Side-chain changes in an antibody Fv designed against ParE

The target was the plasmid stabilization system protein ParE: MYRISITAQAQAEADAAYAWMYEHISPIFAEKWYQQLFENIETLTRHPNRCPIASESHKFPVEIRELLYGRSKHSKHRILFTVADDVVQILYVRHTARDEEES

The starting Fv, with its heavy (H:) and light (L:) chains each numbered sequentially, was: VH: EVQLQESGPSLVKPSQTLSLTCSVTGDSVTRNGWSWIRKFPGNKLEYMGYISIFGSTDYHPSLKSRISITRDTSKNQHYLQLSSVTTEDTATYYCANNQLEYWGEGTLVTVSA VL: DIVLTQSPATLSVTPGDSVSLSCRASQSVSDFLHWYQQKSHESPRLLIKYAKTLASGIPSRFSGSGSGTDFTLSINSVETEDFGMYFCQQDHQLPITFGGGTKLEIK

All structures and binding outcomes described here were computed, and none was measured in an experiment.

The first mutant carried L:p.Leu94Asn in CDR-L3, where the leucine had packed against Pro27 of ParE (target residues are written without a chain prefix). It ranked worse than the parent sequence, initially the starting Fv, and was discarded. The model could not place it reliably on the target, but a polar amide was probably a poor partner for the nonpolar proline ring.

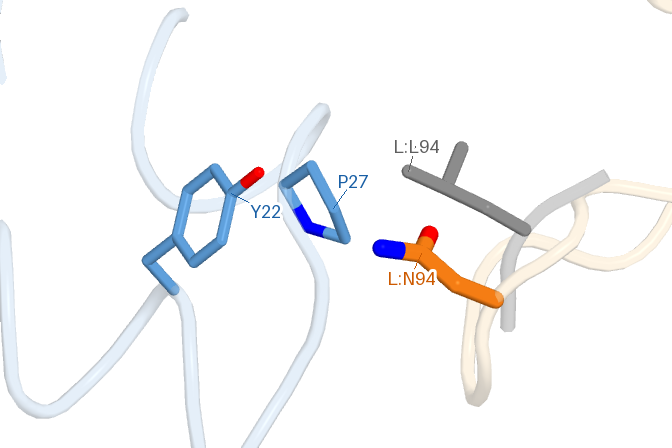
L:p.Leu94Asn near Tyr22 and Pro27, with the old side chain in gray, the new one in orange and target residues in blue. The close-ups each come from a single predicted structure, whose polar contacts are dashed; the text counts only contacts that most of the models share.

In the same loop, L:p.Asp91Ser replaced a residue that lay against Ile28 and made a backbone hydrogen bond to Ser26. Predicted binding was weaker, and the change was dropped. No dependable complex emerged. Since serine has the same backbone groups, the aspartate side chain may have mattered for packing or loop shape.

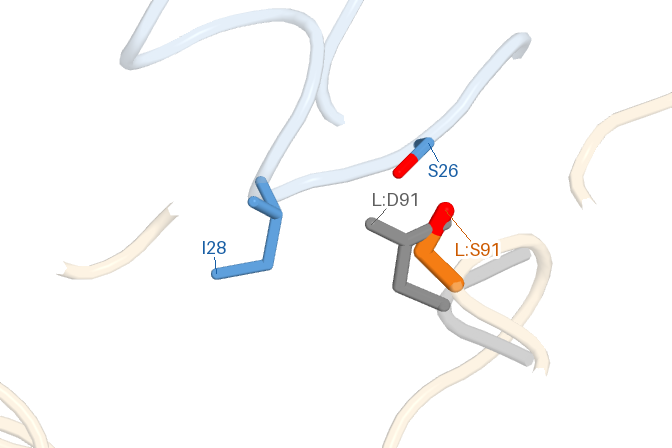
L:p.Asp91Ser near Ser26 and Ile28, with the mutant superimposed on the pose of the parent sequence.

H:p.Asn98Ala shortened a CDR-H3 residue that had contacted Ile28 and hydrogen-bonded to Glu31. The calculation favored this mutant, which became the parent sequence. Alanine only grazed Ile28, but H:Arg31 gained a salt bridge to Glu42, H:Glu101 gained one to Lys32, and H:Tyr50 packed against Glu31. The smaller side chain may have let the heavy chain settle more comfortably on the target, outweighing the lost hydrogen bond.

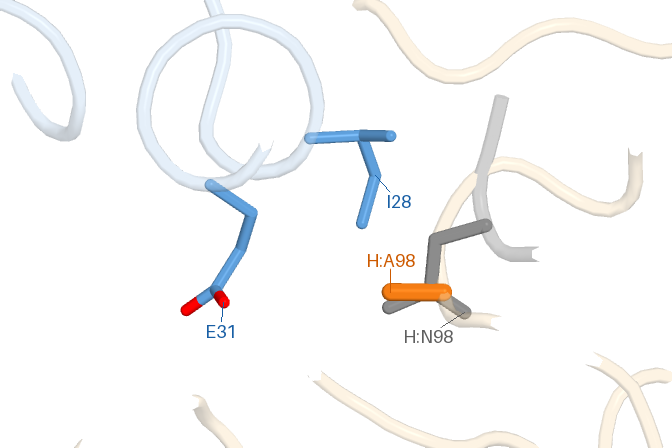
H:p.Asn98Ala beside Ile28 and Glu31.

L:p.Asp91Tyr put an aromatic ring in place of the aspartate that contacted Ser26 and Ile28. The mutant ranked worse and was set aside. Its pose was uncertain, but with both a smaller and a larger neutral residue disfavored, the size or charge of aspartate appeared to suit this position.

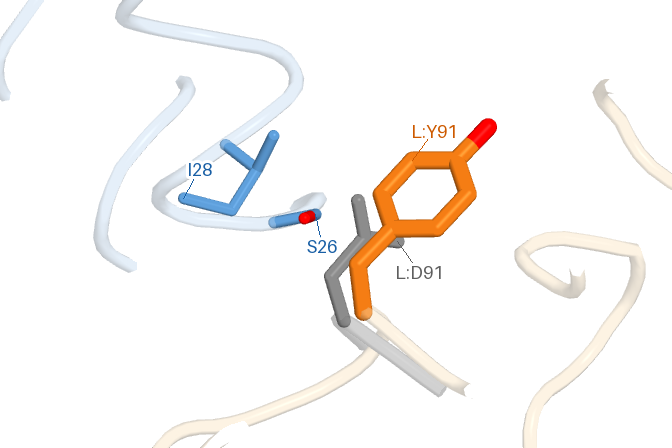
L:p.Asp91Tyr beside Ser26 and Ile28.

With L:p.Leu94Phe, the leucine resting on Pro27 gave way to a larger hydrophobic residue. Predicted binding was much weaker, so leucine stayed. No trustworthy pose was found. Taken with the asparagine result, this suggested that the site needed a nonpolar group of the right shape, which a broad, rigid ring did not supply.

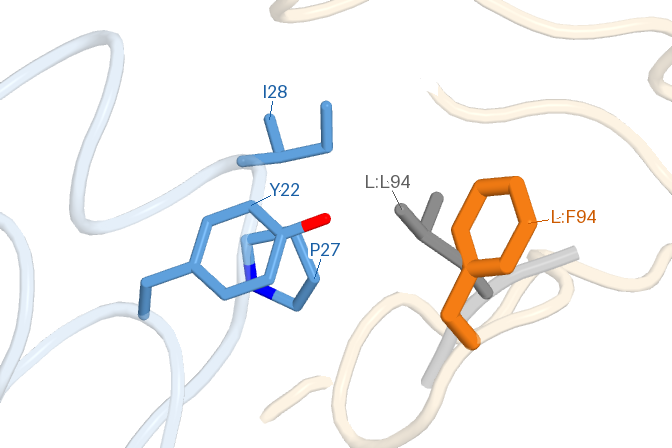
L:p.Leu94Phe near Tyr22, Pro27 and Ile28.

H:p.Ser52Met lengthened a CDR-H2 residue that had made only glancing contact with Tyr18 and Glu31. The calculation strongly disfavored it, and serine was retained. The complex could not be modelled with confidence, though methionine may simply have lacked room. A residue with little target contact does not necessarily border an empty pocket.

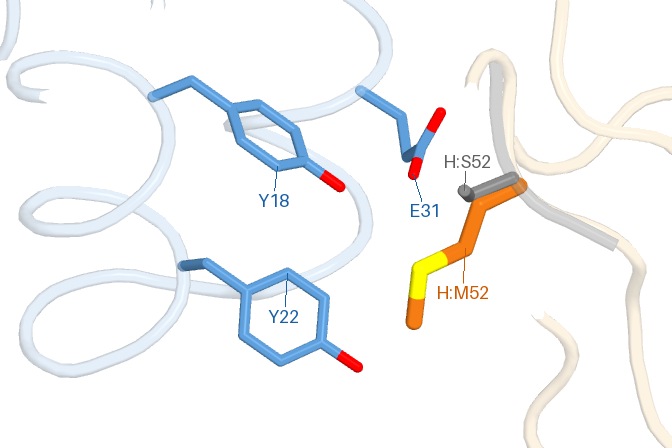
H:p.Ser52Met near Tyr18, Tyr22 and Glu31.

In CDR-H3, H:p.Glu101Leu exchanged the glutamate paired with Lys32 for a hydrophobic residue. This mutant ranked far worse and was discarded. It gave no reliable pose. Leucine could not form the salt bridge, but the cost might instead have come from putting a nonpolar group in charged surroundings or from disturbing the base of the loop.

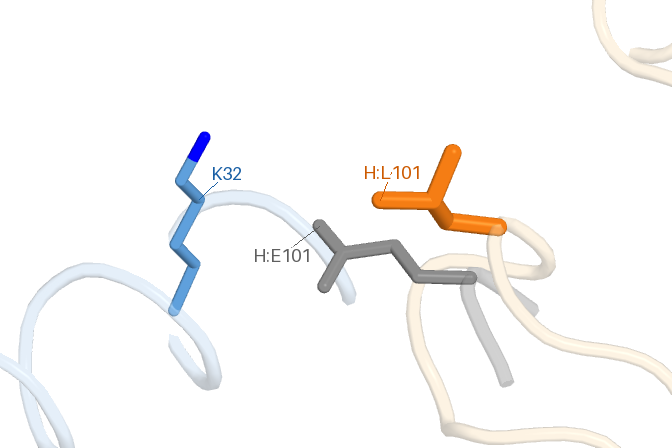
H:p.Glu101Leu near Lys32.

The next mutant combined H:p.Gln99Glu with L:p.Asp91Ser. The glutamine had packed against Ile28 and Lys32, and the aspartate had contacted Ser26 and Ile28. Predicted binding was much weaker, and neither change was kept. Without a credible pose, the cause remained open. Serine had already been disfavored in the starting Fv, and the new glutamate might have added a penalty by bringing charge against Ile28 and near Glu31, but its effect was not isolated.

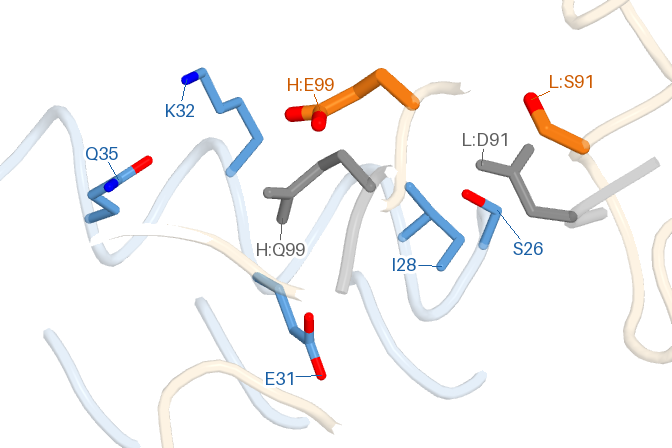
H:p.Gln99Glu and L:p.Asp91Ser with Ser26, Ile28, Glu31, Lys32 and Gln35.

H:p.Phe54Leu and L:p.His92Lys were also introduced together. The CDR-H2 phenylalanine had packed against Tyr18 and Tyr34, while the CDR-L3 histidine had hydrogen-bonded to the backbone of Ile25. The pair ranked better, and both changes entered the parent sequence. Leucine still met both tyrosines, and lysine preserved the bond to Ile25. Elsewhere, H:Gly33 recovered a backbone hydrogen bond to Glu31 seen in the starting Fv, and H:Tyr50 lost its contact with that residue. A small adjustment in fit may have helped, but neither change could be credited alone.

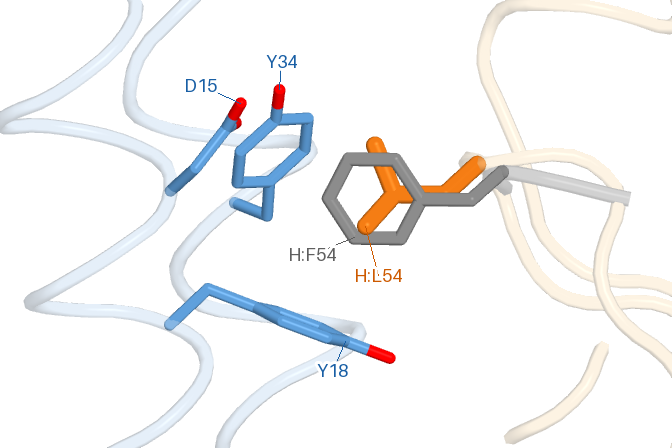
H:p.Phe54Leu near Asp15, Tyr18 and Tyr34.

In CDR-H1, H:p.Asn32Arg replaced an asparagine that had hydrogen-bonded to Gln35. Predicted binding was stronger, and the arginine was carried forward. It packed against Gln35, and H:Tyr50 regained its contact with Glu31. Arginine also brought positive charge close to Lys32, which would ordinarily be repulsive. The added packing may have outweighed that cost.

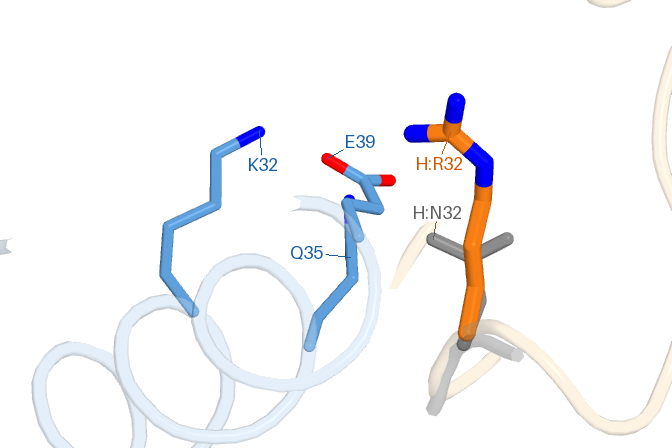
H:p.Asn32Arg near Lys32, Gln35 and Glu39.

H:p.Glu101Asp kept the negative charge of the residue paired with Lys32 but shortened it by one methylene group. The ranking was essentially unchanged, and the parent sequence kept glutamate. Aspartate made no consistent target contact, and L:Lys49 came close to Lys32 while H:Arg32 was no longer near it. The salt bridge itself therefore seemed dispensable, and the earlier leucine result more likely reflected a need for an acidic or polar residue here.

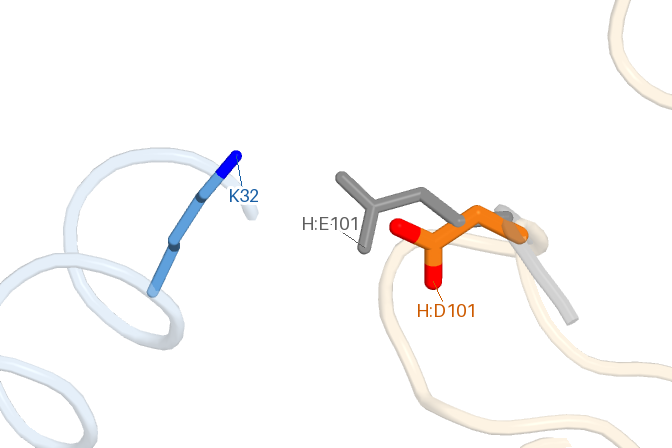
H:p.Glu101Asp near Lys32.

L:p.Tyr50Trp enlarged a CDR-L2 residue that, in the current parent sequence, only brushed Phe29. The calculation showed no clear preference, so tyrosine remained. Tryptophan packed against Arg71 instead. Aromatic rings often pair well with arginine, but here one peripheral contact had apparently been traded for another of similar value.

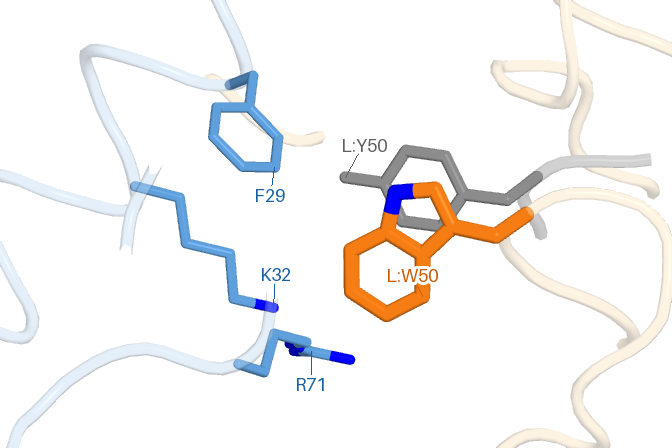
L:p.Tyr50Trp near Phe29, Lys32 and Arg71.

Another mutant joined L:p.Phe32Gln with L:p.Lys92Thr. The CDR-L1 phenylalanine had covered Ile25, Ser26 and Phe29, and the lysine had bonded to the Ile25 backbone. The combination was strongly disfavored by the calculation and was dropped. Glutamine made a hydrogen bond to Ser26 in place of the ring's packing, while threonine lay only loosely against Ile25, Ser26 and Pro27. H:Arg32 was also no longer close to Lys32. Loss of hydrophobic cover and of the bond to Ile25 probably explained the result, although their shares could not be separated.

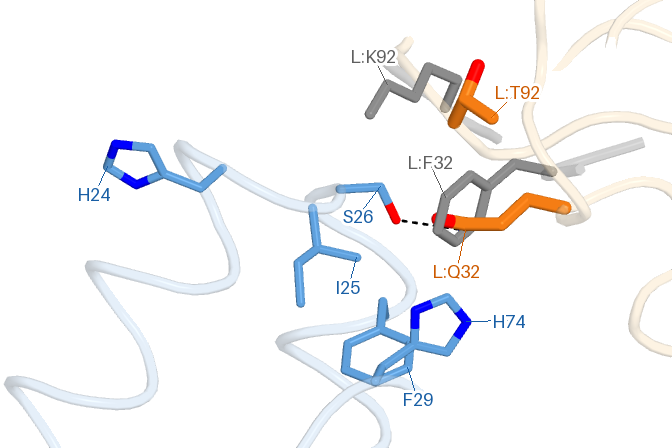
L:p.Phe32Gln and L:p.Lys92Thr with His24, Ile25, Ser26, Phe29 and His74.

H:p.Leu54Gln placed a polar side chain where leucine had packed against Tyr18 and Tyr34. Predicted binding was about the same, and leucine was retained. Glutamine still lay against Tyr34 but no longer against Tyr18, suggesting a tolerant site that did not depend on contact with both rings.

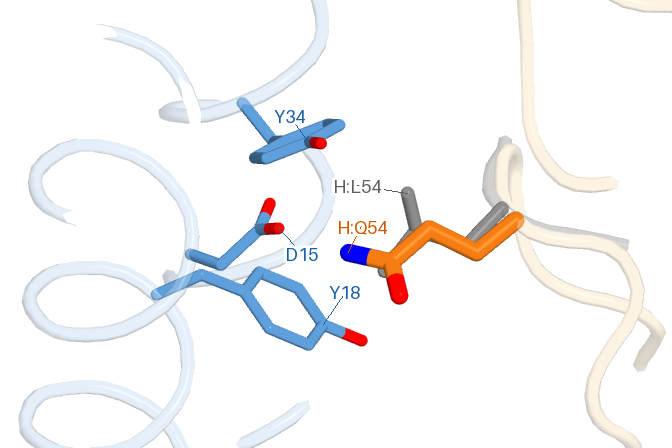
H:p.Leu54Gln near Asp15, Tyr18 and Tyr34.

H:p.Ala98Phe was paired with H:p.Glu101Asp in CDR-H3. The alanine had lightly touched Ile28 and Glu31, and the glutamate had formed the salt bridge to Lys32. The mutant ranked far worse and was discarded. No reliable complex was obtained. Because aspartate alone had made little difference in the same parent sequence, phenylalanine was the likelier cause, perhaps crowding a site where alanine had been favored over asparagine.

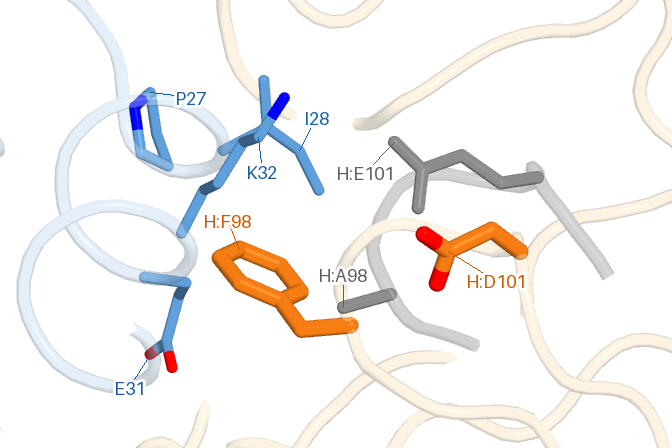
H:p.Ala98Phe and H:p.Glu101Asp with Pro27, Ile28, Glu31 and Lys32.

H:p.Gln99Arg introduced a positive charge where glutamine had packed against Ile28 and Lys32. Predicted binding was much weaker, so glutamine stayed. Arginine kept both contacts but placed its charge close to that of Lys32. Repulsion was a plausible cause, especially with H:Arg32 already nearby. Since the mutant containing glutamate here had also been disfavored, albeit with a second change, a neutral residue seemed the best fit.

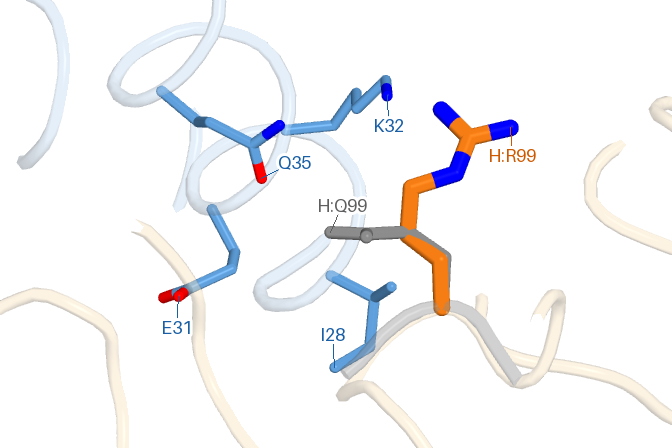
H:p.Gln99Arg near Ile28, Glu31, Lys32 and Gln35.

The best design carried H:p.Asn32Arg, H:p.Phe54Leu, H:p.Asn98Ala and L:p.His92Lys. It ranked far better than the starting Fv, and its interface was predicted with moderate confidence.

Its sequence was: VH: EVQLQESGPSLVKPSQTLSLTCSVTGDSVTRRGWSWIRKFPGNKLEYMGYISILGSTDYHPSLKSRISITRDTSKNQHYLQLSSVTTEDTATYYCANAQLEYWGEGTLVTVSA VL: DIVLTQSPATLSVTPGDSVSLSCRASQSVSDFLHWYQQKSHESPRLLIKYAKTLASGIPSRFSGSGSGTDFTLSINSVETEDFGMYFCQQDKQLPITFGGGTKLEIK

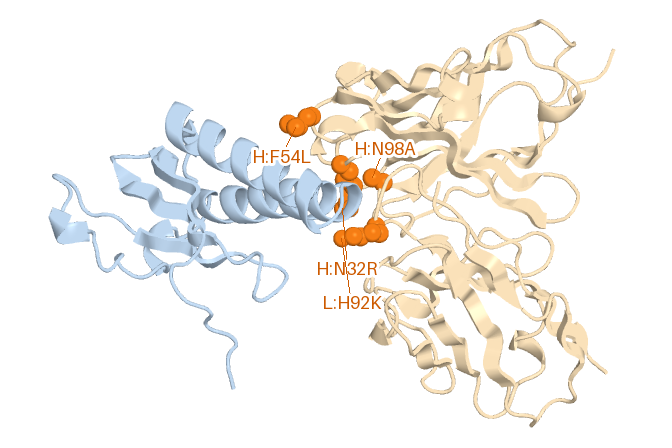
The whole final complex, with ParE in pale blue, the Fv in pale orange and the side chains that differ from the start as orange spheres.

Overall, the predictions favored a binder that enclosed the largely nonpolar stretch from Ile25 to Phe29. Ile28 was central, surrounded by H:Tyr50, H:Gln99, L:Asp91, L:Leu94 and L:Ile96. The preferred light chain offered a medium-sized aliphatic residue at L:94 against Pro27, aspartate at L:91, an aromatic ring at L:32 and a hydrogen-bond donor at L:92 that could reach the Ile25 backbone, though the last two were tested only in combinations.

Along the adjoining helical face, the favored design bonded to Glu31 through the backbones of H:Gly33 and H:Ile53, packed H:Arg32 against Gln35 and paired H:Arg31 with Glu42. The calculation preferred small residues at H:52 and H:98, neutral glutamine at H:99 and an acidic residue of either length at H:101, while H:54 and L:50 allowed some variation. It disfavored added bulk at H:52, L:91, L:94 and probably H:98, a polar amide at L:94, a hydrophobic residue at H:101, and positive charge at H:99 directly against Lys32.